# Recognition of a Bet v I/Major latex protein domain by a two-helix minibinder

The target is the Bet v I/Major latex protein domain-containing protein from *Punica granatum*.

Target sequence: MNPAISLSNLDMQVACTYQEFVIPISRERAFKGMAVDVHNLVVKAAPHIMKSVKTIHGDGGPGTIRECTYTKESGCSAIVGTLRVDILDAKNFVYRHTITDGDAYRMMYSVIVEMRYEALGHDKCICKMSTEHHPKEGITYKEEDIEKGNRTMMALYKAMQDYLVANPNAYV

Starting binder sequence: SRDRAKQALLAELRRGAKALYRRVRGNPRKQRAAKQVFLEFHRRLMRADNLAELRREFLAELERIAQ

No laboratory measurements were made: the structures and the binding effects described here are all computational predictions.

1. The first mutant takes the starting design and combines K to F at position 6 with K to L at position 18, both in the binder's first helix. The pair is predicted to be strongly damaging, and the starting design stays the best so far. K6 hydrogen-bonds to the target's Y18 and forms a salt bridge with its E20; F6 keeps only the contact with Y18. L18 now meets the target's acidic D11. A likely reason is that E20 loses its positive partner, though the two substitutions are not separated.

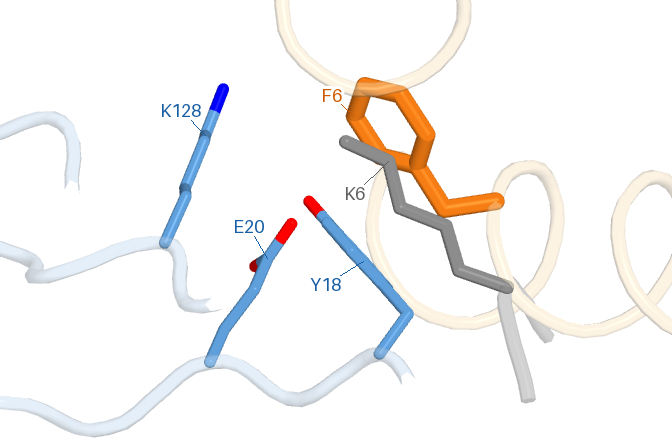
K to F at binder position 6, near target residues Y18, E20 and K128; the old side chain is gray, the new one orange and the target's residues blue. Dashes in these pictures mark polar contacts in a single prediction; a bond that most other predictions lack is treated as absent in the text.

2. The next mutant joins Q to I at position 7 and A to W at position 17, also in the first helix. It is far inferior by the score, and neither change is kept. The Q7 side chain hydrogen-bonds to the backbone of the target's Y18, while A17 rests on M12. The mutant has no reliably predicted placement, so its own contacts cannot be read. Isoleucine cannot make Q7's hydrogen bond and tryptophan is much larger than alanine; either may contribute.

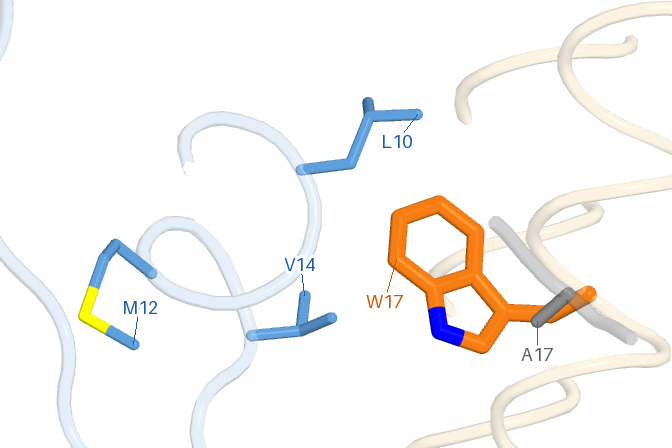
A to W at binder position 17, with target residues L10, M12 and V14.

3. Here D to V at position 3, near the start of the first helix, accompanies E to R at position 40 in the second. The mutant is superior by the score and becomes the best design so far, with both substitutions carried forward. D3 hydrogen-bonds to the backbone of the target's E20; V3 gives that up but touches both Y18 and E20. Removing a negative charge beside E20 may help. Position 40 has no steady target contact before or after, so its share is unknown.

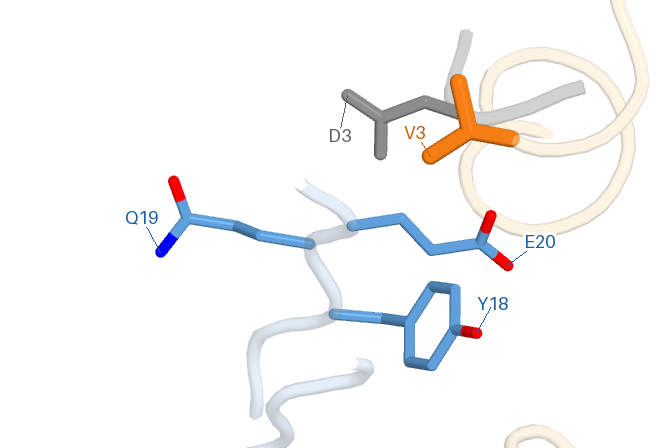
D to V at binder position 3, beside target residues Y18, Q19 and E20.

4. In the second helix, H to Q at position 42 is paired with R to T at position 43. This is predicted to be severely damaging, and the best design so far is unchanged. H42 touches the target's C16 and S130 and hydrogen-bonds to the backbone of T17, while R43 forms a salt bridge with E132. The mutant's placement is too uncertain to show replacement contacts. Threonine carries no charge to pair with E132, which may be part of the cause.

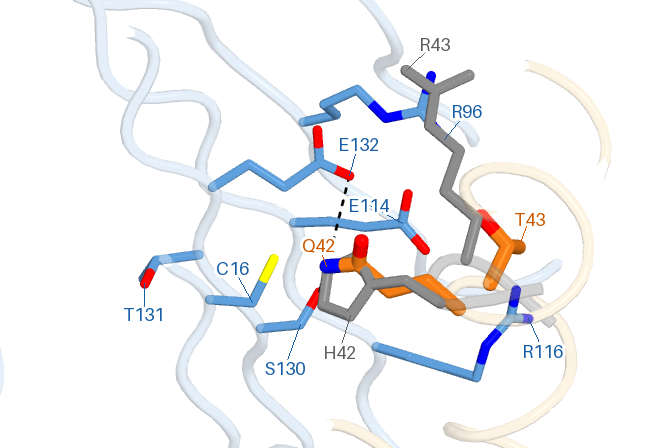
H to Q at binder position 42 and R to T at position 43, with target residues C16, R96, E114, R116, S130, T131 and E132.

5. Position 42 changes again, now H to E, together with R to Y at position 2 near the start of the first helix. The mutant is far inferior by the score and is set aside. R2 pairs with the target's E20, although K128 lies close by with the same charge; H42 has the contacts just described. Again no dependable pose emerges. Tyrosine cannot replace the charge pairing with E20, but the effect of either substitution alone remains unknown.

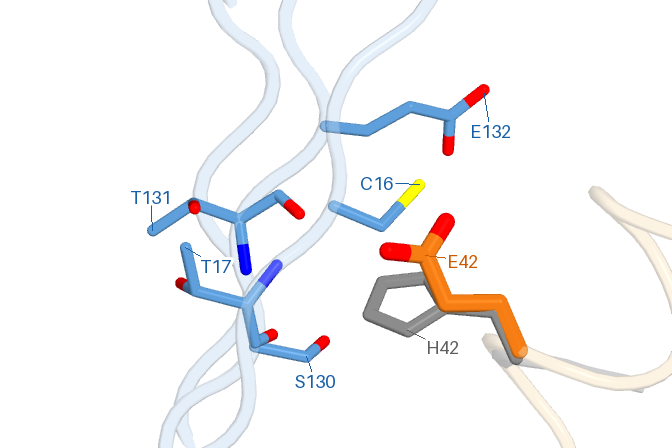
H to E at binder position 42, laid onto the earlier design's pose, with target residues C16, T17, S130, T131 and E132.

6. Two second-helix arginines change: R to I at position 43 and R to K at position 47. The result is predicted to be strongly damaging, so neither is adopted. K47 behaves much like R47, lying against the target's R116 with the same charge. I43, however, has no steady contact where R43 paired with E132. New hydrogen bonds from the binder's R14 to Y141 and to the backbone of V14 do not rescue the score. Loss of the charge pairing at 43 is the likelier reason.

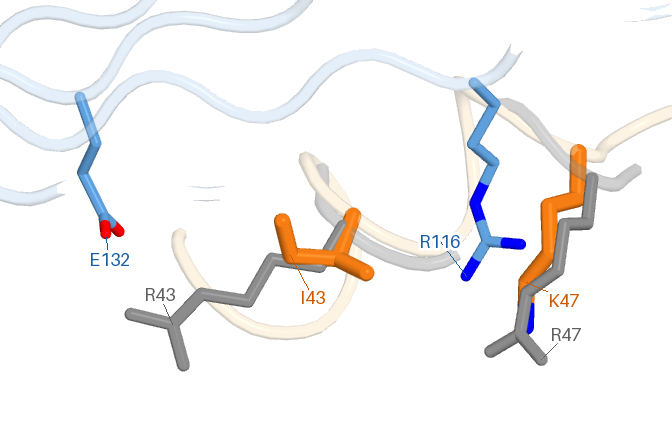
R to K at binder position 47 and R to I at position 43, with target residues R116 and E132.

7. This mutant carries R to D at position 22, late in the first helix, and H to S at position 42. The pair is predicted to be tolerated, scoring about the same as the best design so far, which is retained. S42 still touches the target's C16 but loses S130 and the hydrogen bond to the backbone of T17. D22 sits near D11, a like charge. A small polar side chain at 42 may be acceptable, although compensation between the two changes cannot be excluded.

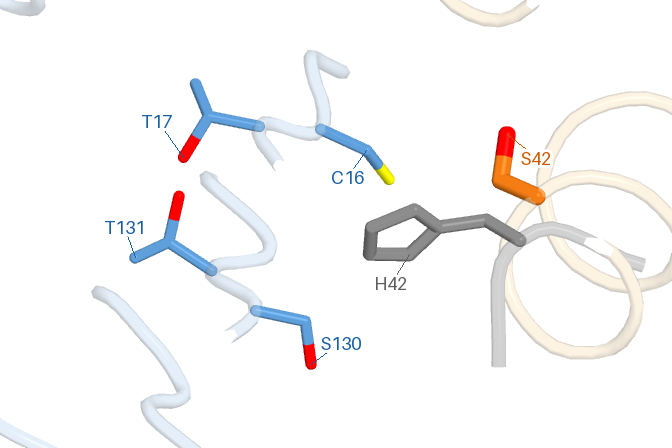
H to S at binder position 42, near target residues C16, T17, S130 and T131.

8. R to K at position 2 is combined with L to R at position 39, in the middle of the second helix. The mutant is far inferior by the score and is not kept. L39 lies against the target's V14 and E132; R39 shifts to H134 instead. K2 loses R2's steady pairing with E20. Replacing a nonpolar side chain beside V14 with a charged one plausibly hurts, but the change at position 2 may also contribute.

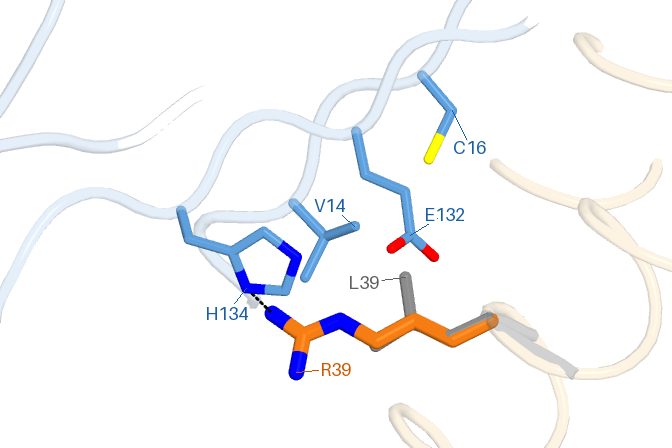
L to R at binder position 39, with target residues V14, C16, E132 and H134.

9. M to A at position 46 and R to D at position 47 alter neighboring residues of the second helix. Together they are predicted to be advantageous, and both enter the best design so far. M46 touches six target residues: Y18, E114, R116, K128, M129 and S130. A46 touches only K128, to which its backbone also hydrogen-bonds. D47 forms a salt bridge with R116, where R47 had placed a like charge. That reversal of charge is a plausible benefit, despite E118 nearby.

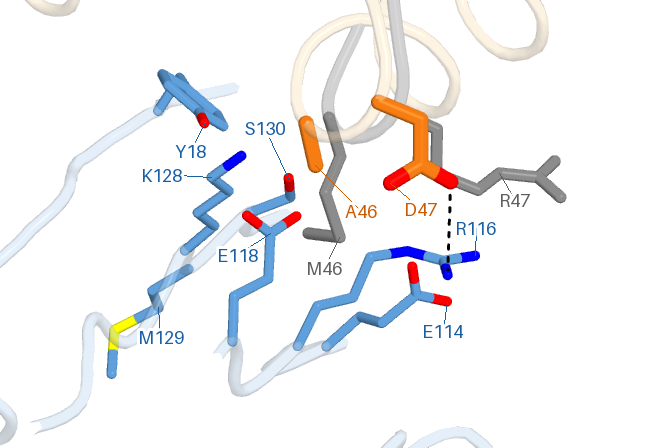
M to A at binder position 46 and R to D at position 47, with target residues Y18, E114, R116, E118, K128, M129 and S130.

10. L to Y at position 10 of the first helix is tested with R to Q at position 25, in the loop between helices. The mutant is far inferior by the score, leaving the best design so far in place. L10 rests on the target's C16 and T17. Y10 touches C16 and Y18 and gains a hydrogen bond to the backbone of C16, yet contacts from the binder's V3, Q7 and H42 are lost elsewhere. The larger ring may fit poorly here; Q25 still only grazes the target.

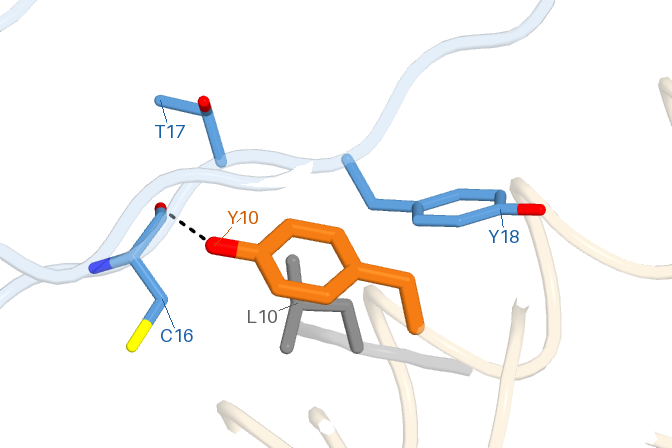
L to Y at binder position 10, near target residues C16, T17 and Y18.

11. In the second helix, K to A at position 35 joins L to Y at position 39. This pair is predicted to be strongly damaging and is dropped. A35 keeps contact with the target's M12 but loses V14 and K35's hydrogen bond to the backbone of M12. Y39 retains V14, E132 and H134, adds C16, and hydrogen-bonds to the backbone of H133. With so many contacts kept or gained, the contacts do not explain the size of the penalty.

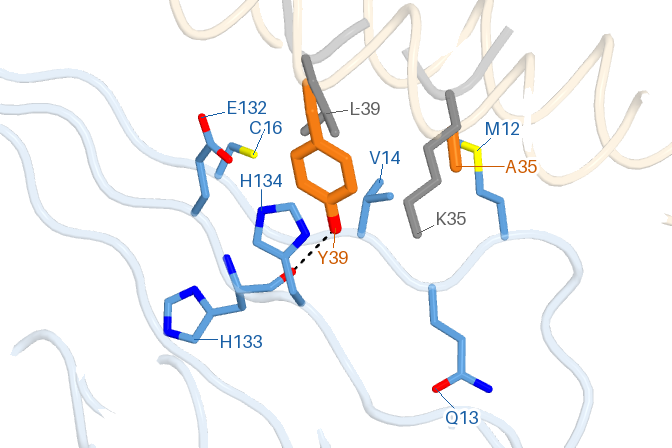
L to Y at binder position 39 and K to A at position 35, with target residues M12, Q13, V14, C16, E132, H133 and H134.

12. Two phenylalanines are introduced, R to F at position 22 in the first helix and L to F at position 45 in the second. The mutant is inferior by the score, and the best design so far stands. F22 settles against the target's L10, which R22 only brushes, and F45 keeps L45's contact with Y18. Meanwhile Q7 loses its packing against Y18. Added aromatic bulk does not pay here, and the contacts give no clear reason.

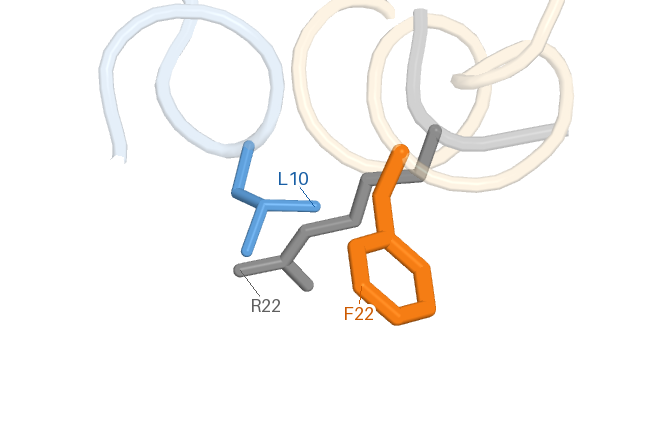
R to F at binder position 22, beside target residue L10.

13. V to D at position 3 and D to R at position 47 restore the starting residues at both sites. The pair is predicted to be tolerated, with no real change in score, so V3 and D47 remain in the best design so far. D3 regains its hydrogen bond to the backbone of the target's E20, while R47 again places a like charge near R116. The near-neutral result means that the benefit of V3 or D47 by itself stays uncertain.

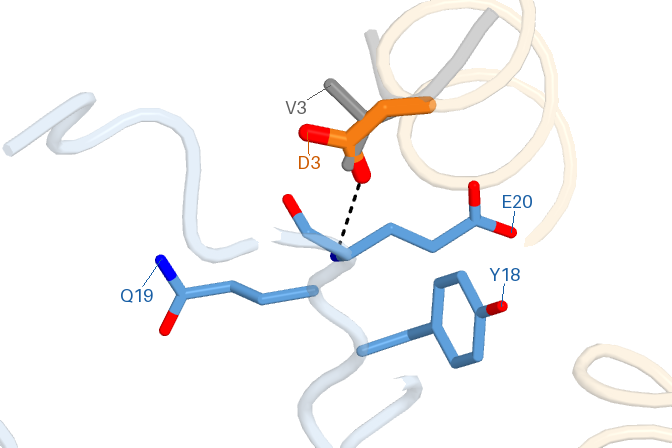
V to D at binder position 3, beside target residues Y18, Q19 and E20.

14. K to R at position 6 is paired with A to S at position 46. The mutant is inferior by the score, and neither substitution is retained. R6 still lies against the target's Y18 and near K128, but it loses K6's hydrogen bond to Y18 and salt bridge with E20. S46 adds contact with Y18 and a hydrogen bond to R116, and its backbone still bonds to K128. The lost pairing with E20 is a plausible reason: the same charge does not guarantee the same contact.

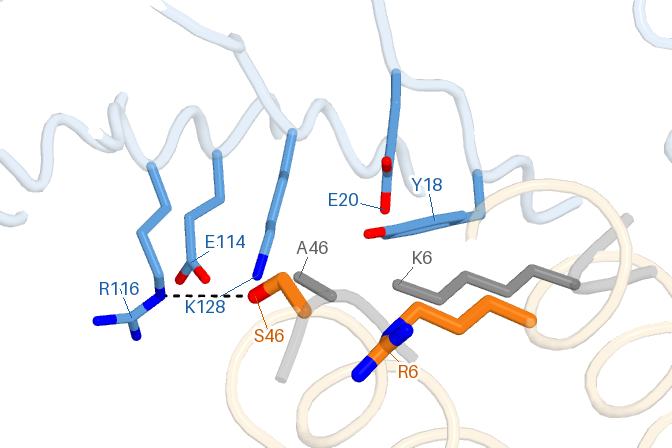
A to S at binder position 46 and K to R at position 6, with target residues Y18, E20, E114, R116 and K128.

15. Adjacent first-helix residues change here, K to E at position 6 and Q to G at position 7. The pair is predicted to be strongly damaging and is rejected. K6 pairs with the target's E20, and the Q7 side chain hydrogen-bonds to the backbone of Y18. The mutant has no trustworthy pose. Glutamate would replace attraction to E20 with likely repulsion, and glycine has no side chain to make Q7's bond; their separate effects are unknown.

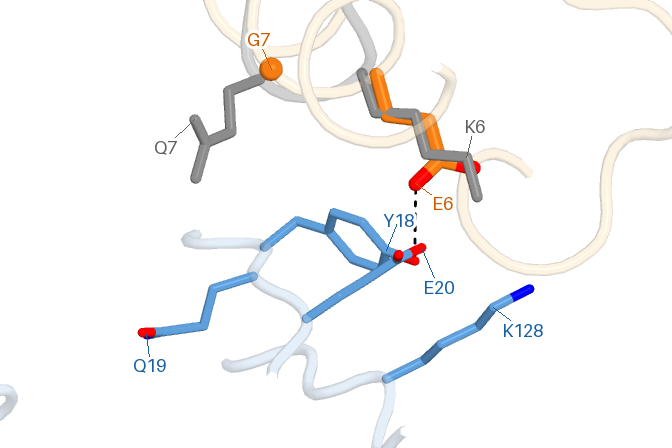
K to E at binder position 6 and Q to G at position 7, with target residues Y18, Q19, E20 and K128.

16. In the second helix, F to Y at position 38 accompanies R to K at position 43. The mutant is superior by the score, and both substitutions join the best design so far. Y38 keeps F38's contacts with the target's M12, V14 and C16 and adds a hydrogen bond to the backbone of C16. K43 only grazes E132, with which R43 formed a salt bridge. The polar group added to an otherwise similar aromatic ring may explain the gain, though the pair is not separated.

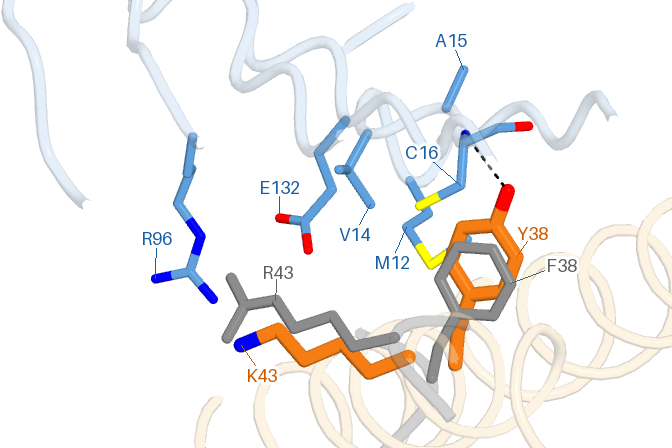
F to Y at binder position 38 and R to K at position 43, with target residues M12, V14, A15, C16, R96 and E132.

17. Q to Y at position 7 is tested with L to K at position 39. It is far inferior by the score, and the best design so far is kept. Q7 bonds to the backbone of the target's Y18, and L39 lies against V14, E132 and H134. No replacement contacts can be read, because the mutant's placement is unreliable. Tyrosine's bulk at 7 and lysine's charge at 39 are both possible causes.

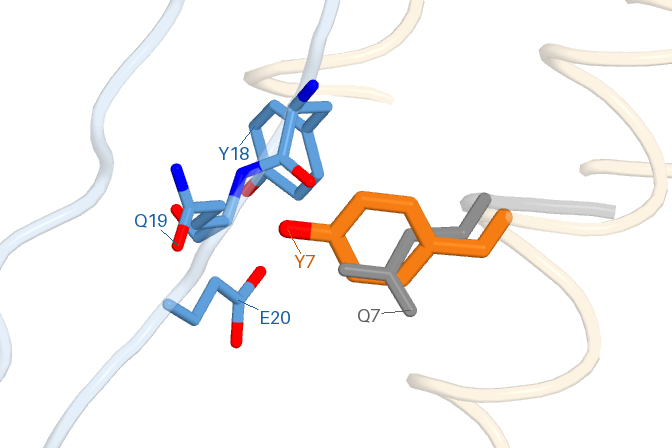
Q to Y at binder position 7, laid onto the earlier design's pose, with target residues Y18, Q19 and E20.

18. V to A at position 37 and L to V at position 39 both shorten nonpolar side chains in the second helix. The pair is predicted to be tolerated, scoring about the same, and is not carried forward. Position 37 has no steady target contact in either form. V39 keeps the target's V14 but loses E132 and H134, while K43 gains a salt bridge with E132. Keeping a nonpolar side chain beside V14 may be what makes the change at 39 acceptable.

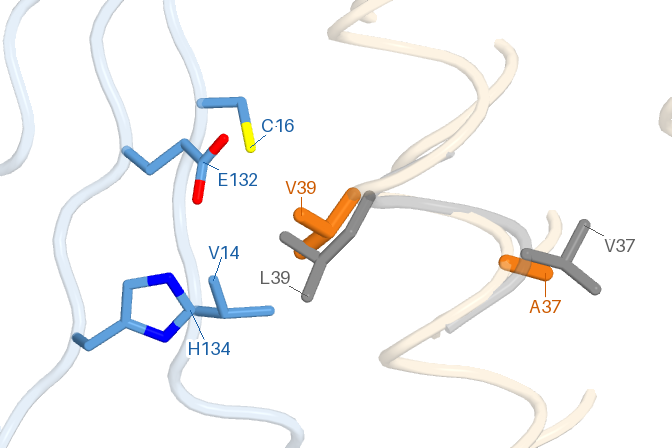
L to V at binder position 39 and V to A at position 37, with target residues V14, C16, E132 and H134.

The overall best is the mutant from trial 16, which differs from the starting design by D3V, F38Y, E40R, R43K, M46A and R47D, and is far superior to it by the score.

Final binder sequence: SRVRAKQALLAELRRGAKALYRRVRGNPRKQRAAKQVYLRFHKRLADADNLAELRREFLAELERIAQ

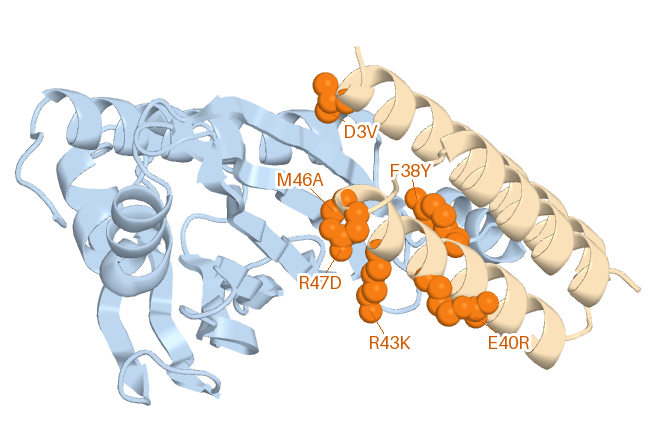
The whole final complex, with the target pale blue, the binder pale orange and the side chains that differ from the start shown as orange spheres.

The predictions favor a binder whose two helices meet different needs of this target. In the first helix, lysine at position 6 suits Y18 and E20; phenylalanine, arginine and glutamate all accompany losses. Glutamine at 7 suits the backbone of Y18, and isoleucine, glycine and tyrosine all fail in pairs. Leucine at 10 is favored over tyrosine beside C16 and T17. In the second helix, position 38 wants an aromatic side chain, with tyrosine favored, against M12, V14 and C16. Position 39 wants a modest nonpolar one beside V14: valine is tolerated, while arginine, lysine and tyrosine appear in strongly damaging pairs. At 42, histidine is a sound choice and serine may serve, but glutamine and glutamate are best avoided. Position 43 seems to want a positive charge near E132. Small alanine at 46 and acidic aspartate at 47, facing K128 and R116, are reasonable but less certain choices, as is valine at 3. Because every mutant carried two substitutions, these remain preferences to test singly.